The target was the Lactobacillales UPF0346 protein AKA01nite_12130.

Target sequence: MRRSFYHYVKTLRDPYKKDNITLFANAVDNDGTFPKHSTHYNELSDYLEMNGDYVISMEVFDEVFQMYKDNNK

Starting nanobody, numbered sequentially along the chain: QVQLQESGGGLVQPGGSLRLSCAASGSISSILTQGWYRQTPGNQRELVATIFRSGKIKYADSLKGRFTISRENAENTVYLQMNSLKPEDTAIYYCKYRIQIGEYRSEQYWGQGTQVTVSS

The two are predicted to dock like this:
Amino acid sequence: MRRSFYHYVKTLRDPYKKDNITLFANAVDNDGTFPKHSTHYNELSDYLEMNGDYVISMEVFDEVFQMYKDNNK
Amino acid sequence: QVQLQESGGGLVQPGGSLRLSCAASGSISSILTQGWYRQTPGNQRELVATIFRSGKIKYADSLKGRFTISRENAENTVYLQMNSLKPEDTAIYYCKYRIQIGEYRSEQYWGQGTQVTVSS
Repeated sequence: MRRSFYHYVKTLRDPYKKDNITLFANAVDNDGTFPKHSTHYNELSDYLEMNGDYVISMEVFDEVFQMYKDNNK
Repeated sequence: QVQLQESGGGLVQPGGSLRLSCAASGSISSILTQGWYRQTPGNQRELVATIFRSGKIKYADSLKGRFTISRENAENTVYLQMNSLKPEDTAIYYCKYRIQIGEYRSEQYWGQGTQVTVSS
């Protein structure tokens, strides 16, 4: 694996964009307890439902995770 | 293709107990989470409790051990035992399932809600 999900998501940050994907990325970047080395959907899904009060919907996470897999082959 | 059916709500006196049930039917693959939320008029739904595939449980801090979530995996059913009920527990209670429908995809399903009223 070249990158973890956390490190991929940080590339999507933008302080000036307000779309749900960018908002998710900015929030993950600010989450000091995020699993920074994980590549696994189920582990990250569980983490976000437990600790991710900032997530608008898990559909946003699912979309970003698909982007991660598409860009991290 | 998943339908959720809540039951067990109703009117109860302060200090009383109720047990809510939520049974899932339809094309149920892998359940990721099962949970209970509640909503009062004019407010957003708030988390009450969630049980994860692993068996780990999350409760809202304000409930302080009065509510217990449990499940029956063989019946695709989740329960909420509510004890020491107070008037502020009055709300519509919704169950929610999160179900995996693809390798990297899930969907959330909500029940229609069941009214719990705590009043003397």

All structures and outcomes described here were computed from models of the binding interface, and none was measured.

## Design 1: S106G

The substitution S106G, in the nanobody's CDR3 loop, left predicted binding about the same. Neither the starting sequence nor the variant could be placed reliably on the target, so there were no contacts to interpret. Ser106 was retained.

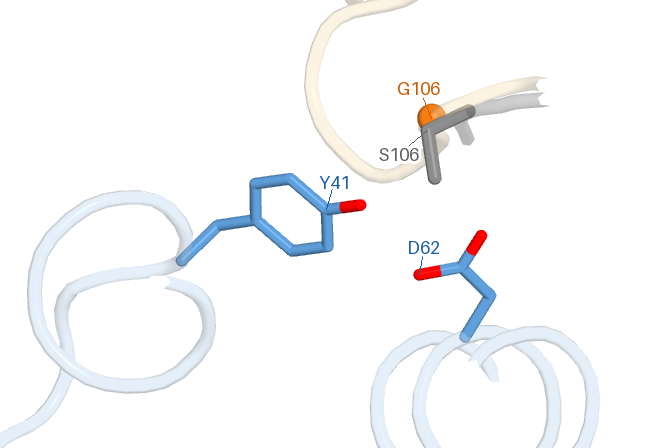
S106G, with the old side chain in gray, the new residue in orange, and target residues Tyr41 and Asp62 in blue. The close-ups each come from a single predicted structure, whose polar contacts are dashed; the text goes by what most predictions agree on, which may be fewer bonds.

## Design 2: T33H/F52R/R53N

With T33H/F52R/R53N, predicted binding was weaker. The design put an imidazole ring in CDR1, replaced an aromatic CDR2 residue with arginine, and removed the positive charge next to it. Its position on the target was again uncertain, which left the decline unexplained. The starting nanobody remained the parent sequence, the best so far and the basis for the next design.

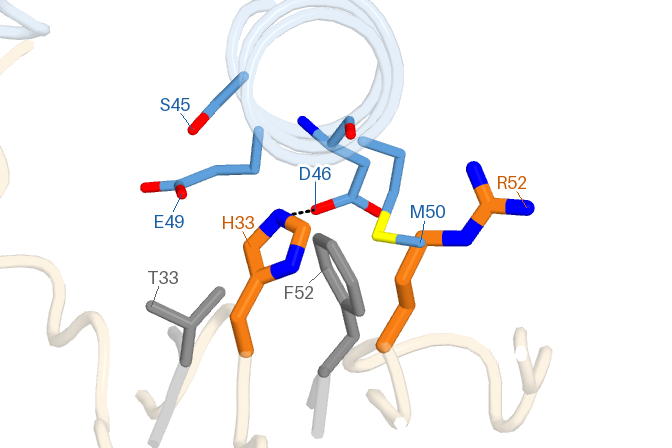
T33H and F52R near target residues Ser45, Asp46, Glu49 and Met50.

## Design 3: T33S/K56A/Q108Y

The combination T33S/K56A/Q108Y was predicted to improve binding, and it gave the first well-defined complex. In CDR1, Ser33 formed a hydrogen bond to the target's Glu49. In CDR2, Ala56 just grazed the target's Met50. In CDR3, Tyr108 lay against the target's Met58 and hydrogen-bonded to its backbone.

Each pairing made chemical sense. A hydroxyl can donate a hydrogen bond to a carboxylate, alanine offers a small nonpolar surface, and aromatic rings associate readily with methionine. Because the substitutions arrived together, none could be given the credit alone. All three were carried into the new parent sequence.

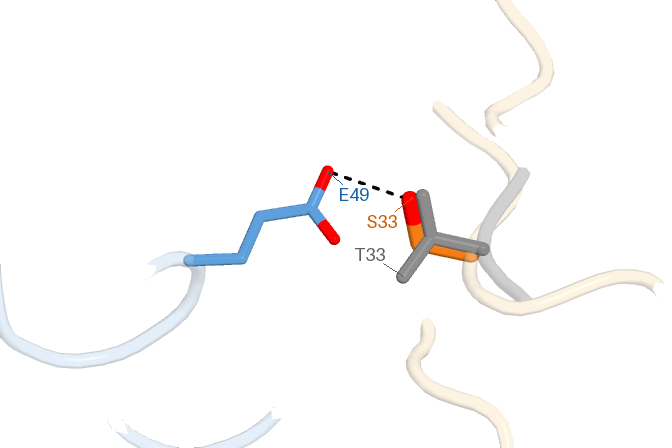
T33S beside the target's Glu49.

## Design 4: S106Y

S106Y made predicted binding much weaker. In the parent sequence, Ser106 of CDR3 hydrogen-bonded to the target's Asp62 through both its backbone and its side chain. With tyrosine there, the nanobody no longer had a dependable placement. Tyrosine also carries a hydroxyl, but at the far end of a rigid ring, so it probably could not reproduce serine's close approach to the carboxylate.

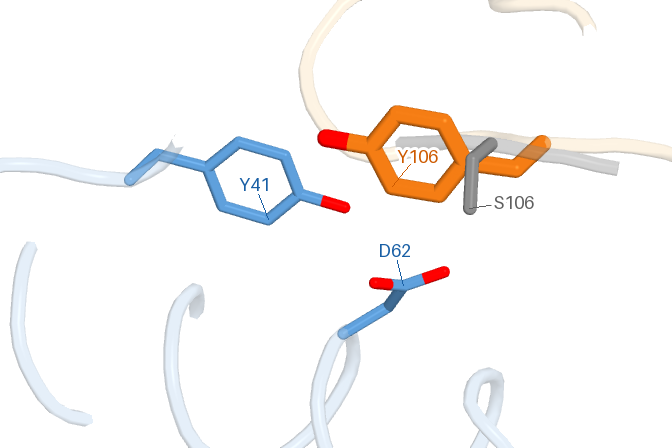
S106Y with target residues Tyr41 and Asp62.

## Design 5: Q100L/S106R/Y108S

Three CDR3 substitutions, Q100L/S106R/Y108S, sharply decreased predicted affinity. Gln100 had only brushed the target's Tyr41 and Asn42, whereas Ser106 had bonded to its Asp62 and Tyr108 had covered its Met58. The variant gave no trustworthy complex. Lengthening residue 106 and removing the ring at 108 were both plausible causes, but this design could not separate them from each other or from the new leucine.

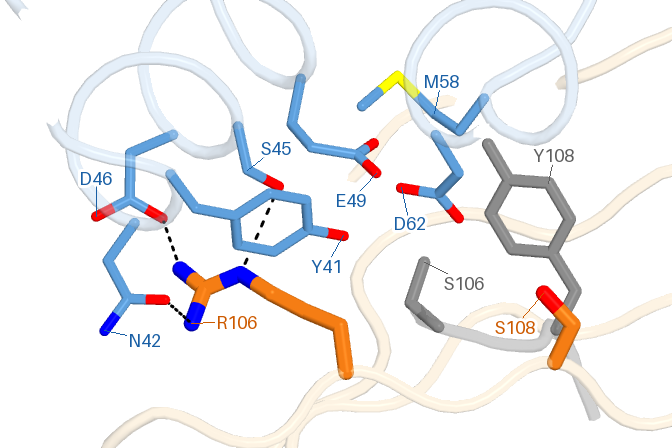
S106R and Y108S among target residues including Tyr41, Glu49, Met58 and Asp62.

## Design 6: Y104V

The Y104V variant was expected to be a weaker binder than the parent sequence. Tyr104, in CDR3, had rested against the target's Tyr41, Phe65 and Lys69, where aromatic rings and the hydrocarbon stretch of a lysine suit a broad, flat side chain. Valine is hydrophobic too, but was probably too short to span that patch. Its own contacts could not be established, because the modelled binding mode became uncertain.

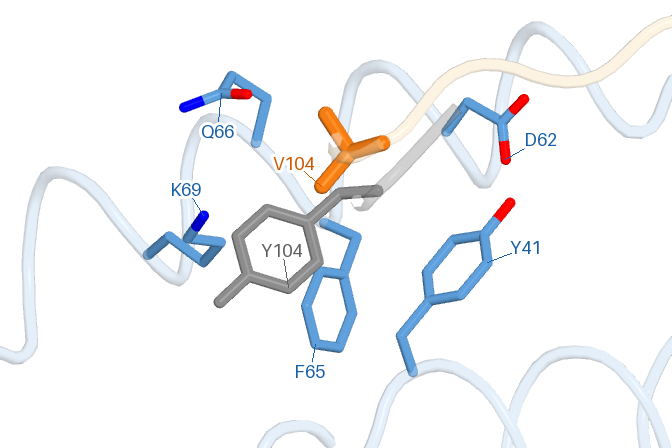
Y104V facing target residues that include Tyr41, Phe65 and Lys69.

## Design 7: R98W/Y104F/Y108S

R98W/Y104F/Y108S was predicted to be very harmful, and it left no well-defined complex. In the parent sequence, Arg98 of CDR3 formed salt bridges with the target's Glu49 and Asp62, hydrogen-bonded to its Tyr41 and Ser45, and lay along its Met58. Tryptophan has neither the charge nor the spread of hydrogen-bond donors to sustain such a network. That was a likely source of the loss, although the nanobody also gave up the hydroxyl of Tyr104 and the ring of Tyr108.

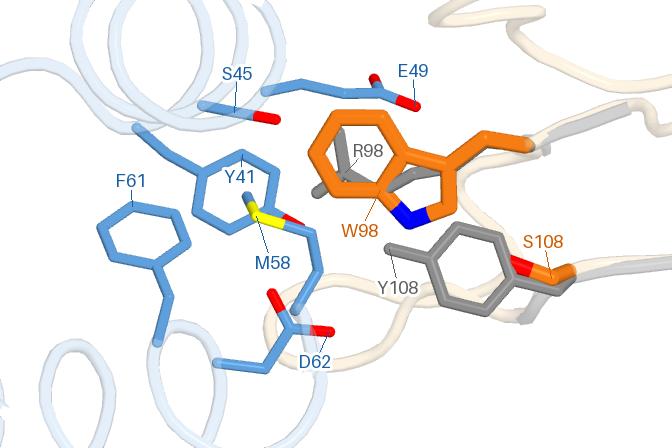
R98W and Y108S laid onto the parent sequence's pose, with target residues including Tyr41, Ser45, Glu49, Met58 and Asp62.

## Design 8: S106R

On its own, S106R was predicted to impair binding severely. An arginine near the target's Asp62 might have been expected to form a salt bridge. Instead, replacing the serine that had hydrogen-bonded to that aspartate left the nanobody without a reliable orientation. Together with S106Y, this suggested that a compact fit mattered more here than complementary charge.

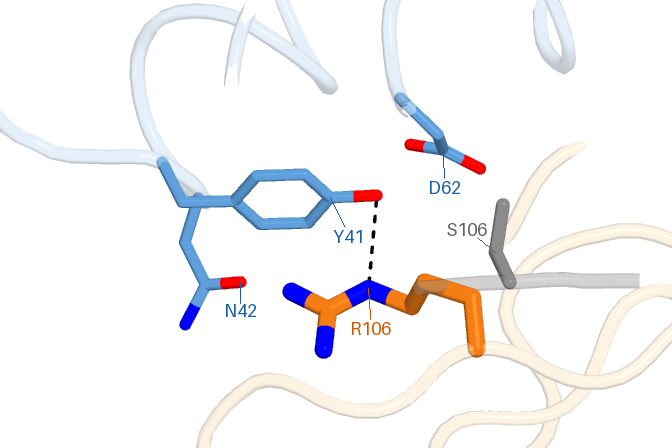
S106R near the target's Tyr41, Asn42 and Asp62.

## Design 9: S33H/F52Q/Y104R

S33H/F52Q/Y104R altered all three CDRs, and predicted binding was far weaker. Ser33 had bonded to the target's Glu49, Phe52 had leaned on its Glu49 and Met50, and Tyr104 had occupied its aromatic patch. No new contacts could be assigned with confidence. Histidine may have crowded position 33, glutamine offered less nonpolar surface, and arginine may have been repelled by the target's Lys69, but their separate effects were unknown.

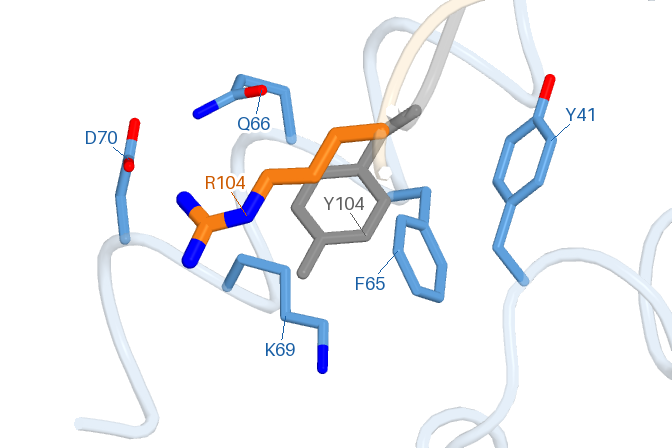
Y104R with target residues Tyr41, Phe65, Gln66, Lys69 and Asp70.

## Design 10: S33D/A56R/Y108S

After S33D/A56R/Y108S, predicted affinity decreased, and the arrangement of the complex became unclear. Aspartate put a negative charge where Ser33 had bonded to the target's Glu49, which is also negative. Arginine replaced the small alanine beside the target's Met50, and serine removed the ring that had met its Met58. Any of these could have contributed.

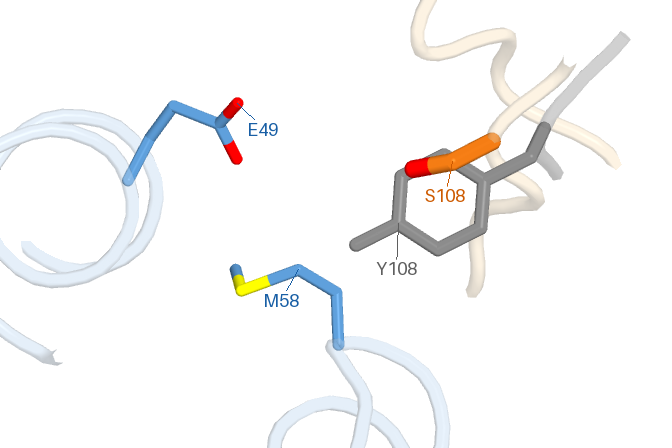
Y108S beside target residues Glu49 and Met58.

## Design 11: A56Y

The single CDR2 substitution A56Y was expected to give a much weaker binder. Ala56 had made only glancing contact with the target's Met50, and a ring might have enlarged that contact, yet the variant could not be positioned reliably. One reading was that the site had little room for bulk. A light contact does not necessarily mean there is a cavity to fill.

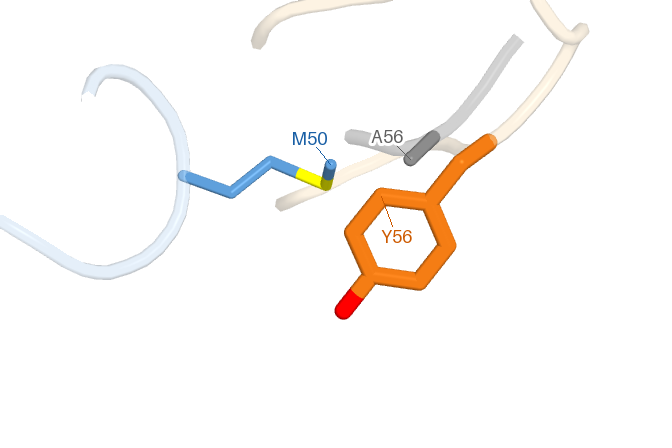
A56Y next to the target's Met50.

## Design 12: S33D/R98N/Y104F

S33D/R98N/Y104F caused a large decrease in predicted affinity, with no dependable model of the new contacts. Ser33 and Arg98 had both engaged the target's Glu49, and Arg98 had also paired with its Asp62. Adding a negative charge while removing a positive one probably made the nanobody a poor match for this acidic surface. Phe104 preserved the ring that had met the target's Phe65, but the effect of losing the hydroxyl could not be isolated.

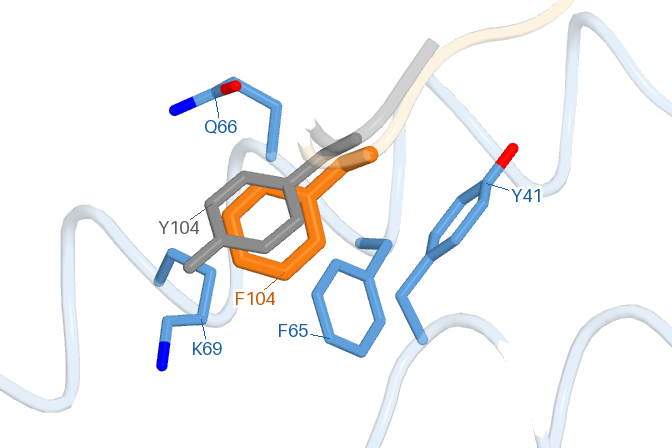
Y104F laid onto the parent sequence's pose, with target residues Tyr41, Phe65, Gln66 and Lys69.

## Design 13: S33N/R98T/E103R

For S33N/R98T/E103R, predicted binding was much weaker, and the complex was poorly defined. Ser33 and Arg98, both partners of the target's Glu49, were again replaced. A new arginine appeared at CDR3 position 103, where glutamate had only skimmed the target's Tyr41. The nanobody thus became more positive overall and still fared worse, suggesting that net charge could not stand in for well-placed side chains.

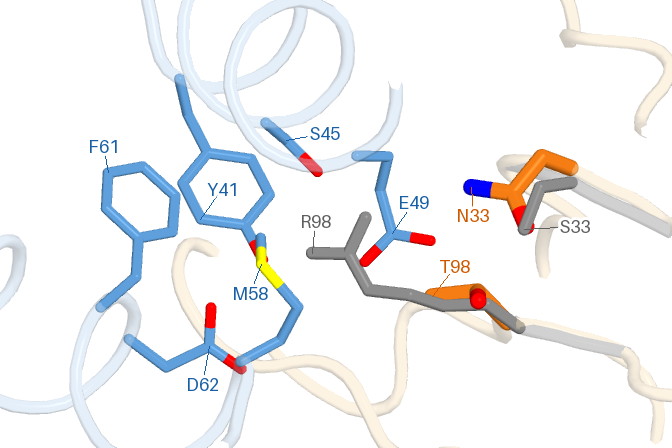
R98T and S33N with target residues including Tyr41, Ser45, Glu49, Met58 and Asp62.

## Design 14: F52W

F52W was predicted to be harmless, with no clear benefit. Like phenylalanine, tryptophan at this CDR2 position sat against the target's Glu49 and Met50, and it added a hydrogen bond to Glu49. The nanobody's Tyr108 also gained packing and a hydrogen bond with that glutamate.

Elsewhere, Ser106 traded a hydrogen bond to the target's Asp62 for one to its Tyr41, and the nanobody's Arg53 and Lys58 lost their respective salt bridges to the target's Asp46 and Asp53. Gains and losses appeared to cancel, and the substitution was not kept.

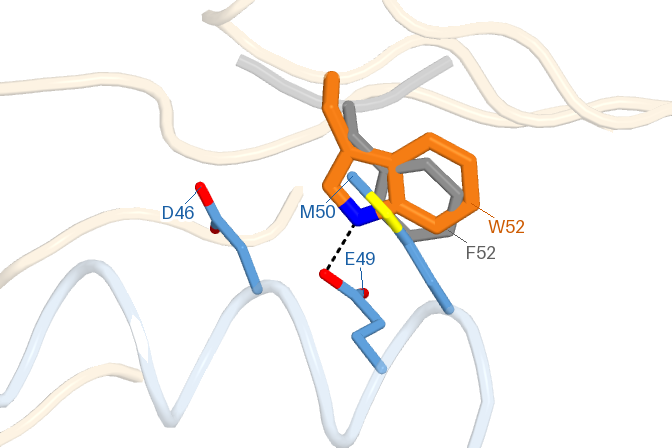
F52W against target residues Asp46, Glu49 and Met50.

## Design 15: I57S

With I57S in CDR2, predicted affinity increased. Neither isoleucine nor serine made a persistent contact with the target, so direct interactions did not explain the gain. However, the nanobody's Arg53 now packed against the target's Asp46, and Arg98 against the target's Glu49. The smaller, more polar residue may have let the loops settle differently. Ser57 became part of the parent sequence.

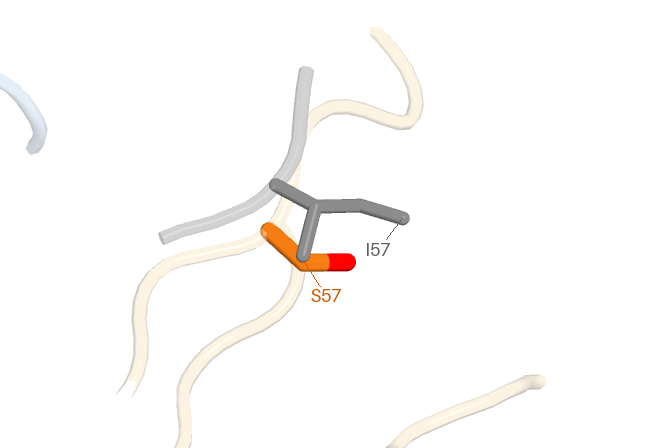
I57S, with no target residue close enough to be drawn.

## Design 16: T50L

T50L, also in CDR2, was predicted to impair binding. Neither side chain touched the target consistently, but the packing that Arg53 and Arg98 had just gained disappeared. The larger, nonpolar leucine may have shifted neighboring residues, an indirect effect that the contacts could only suggest. Thr50 stayed.

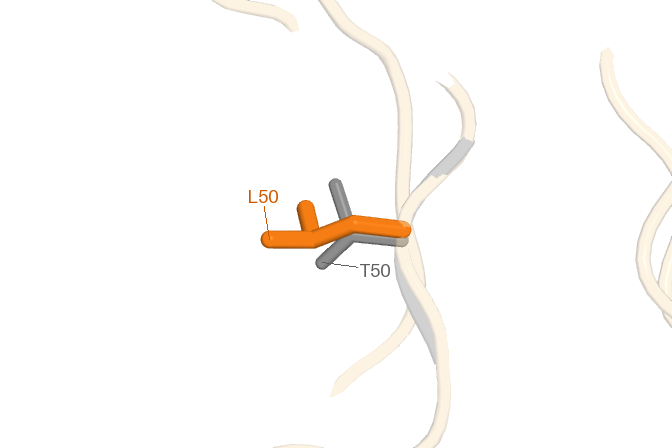
T50L, with no target residue near enough to appear.

## Design 17: F52V

F52V made predicted binding much stronger. Valine kept phenylalanine's contacts with the target's Glu49 and Met50 and also fitted against its Asp46. That aspartate gained hydrogen bonds from the nanobody's Arg53 backbone and from both the backbone and side chain of Ser54.

A compact side chain probably let CDR2 approach Asp46 in a way that neither phenylalanine nor tryptophan allowed. The Arg53 and Arg98 packing gained with I57S was lost here too, so it was evidently not required for a favorable prediction. Val52 was carried into the parent sequence.

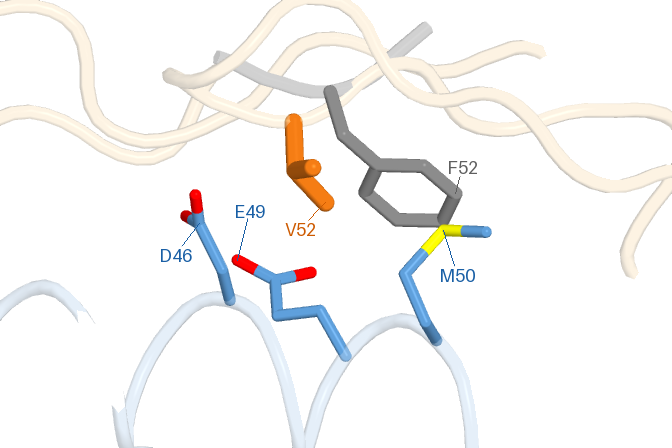
F52V against target residues Asp46, Glu49 and Met50.

## Design 18: S106Q

S106Q greatly decreased predicted affinity. Like serine, Gln106 hydrogen-bonded to the target's Asp62 through its backbone and side chain. It added a hydrogen bond to the target's Tyr41 and pressed against its Met58 and Asp62, so the local contacts did not explain the loss.

In CDR2, Thr50 gained a hydrogen bond to the target's Glu49, but the Arg53 backbone and Ser54 side chain lost theirs to the target's Asp46, and Lys58 lost its bond to the Glu49 backbone. Accommodating the longer glutamine may have shifted the nanobody at the expense of CDR2. Ser106 was retained.

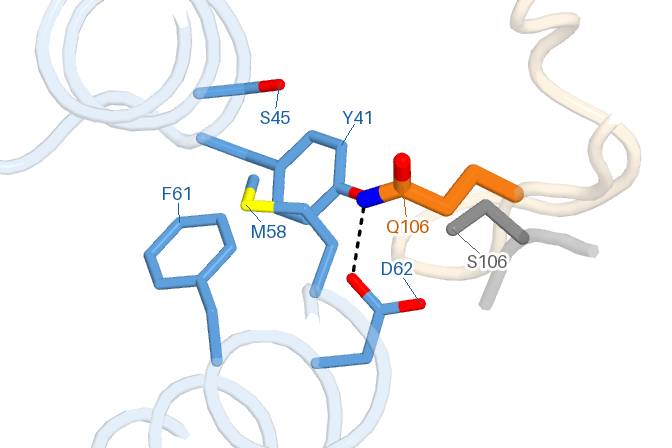
S106Q with target residues Tyr41, Ser45, Met58, Phe61 and Asp62.

## What the predictions favored

The best overall was design 17, which carried T33S/F52V/K56A/I57S/Q108Y and was expected to be a much stronger binder than the starting nanobody.

Final sequence: QVQLQESGGGLVQPGGSLRLSCAASGSISSILSQGWYRQTPGNQRELVATIVRSGASKYADSLKGRFTISRENAENTVYLQMNSLKPEDTAIYYCKYRIQIGEYRSEYYWGQGTQVTVSS

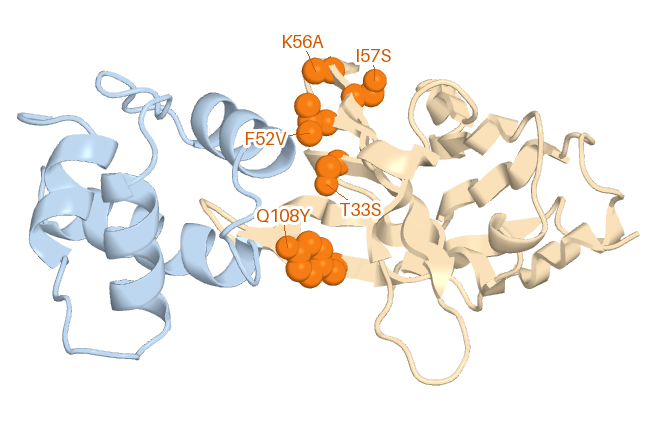
The final complex, with the target in pale blue, the nanobody in pale orange, and the side chains that differ from the start as orange spheres.

The predictions favored precisely placed charges and hydrogen-bond donors on the target's acidic, largely helical face. The nanobody's Arg98 bridged the target's Glu49 and Asp62, supported by the small hydroxyl side chains of Ser33 and Ser106. Aromatic rings covered the less polar surfaces, with Tyr104 on the target's Tyr41, Phe65 and Lys69, and Tyr108 on its Met58. Nanobody positions 33, 98 and 108 were never changed alone, so their preferences were less certain.

In CDR2, the models preferred compact residues: valine at 52, alanine at 56, and serine at the noncontacting position 57. In that setting, Arg53 and Ser54 hydrogen-bonded to the target's Asp46, while Lys58 lay against the target's Met50 and paired with its Asp53.

The clearest things to avoid in the nanobody were a longer side chain at 106, tyrosine at 56, leucine at 50, and valine in place of the ring at 104. Every combination that replaced Ser33, Arg98 or Tyr108 was also predicted to weaken binding.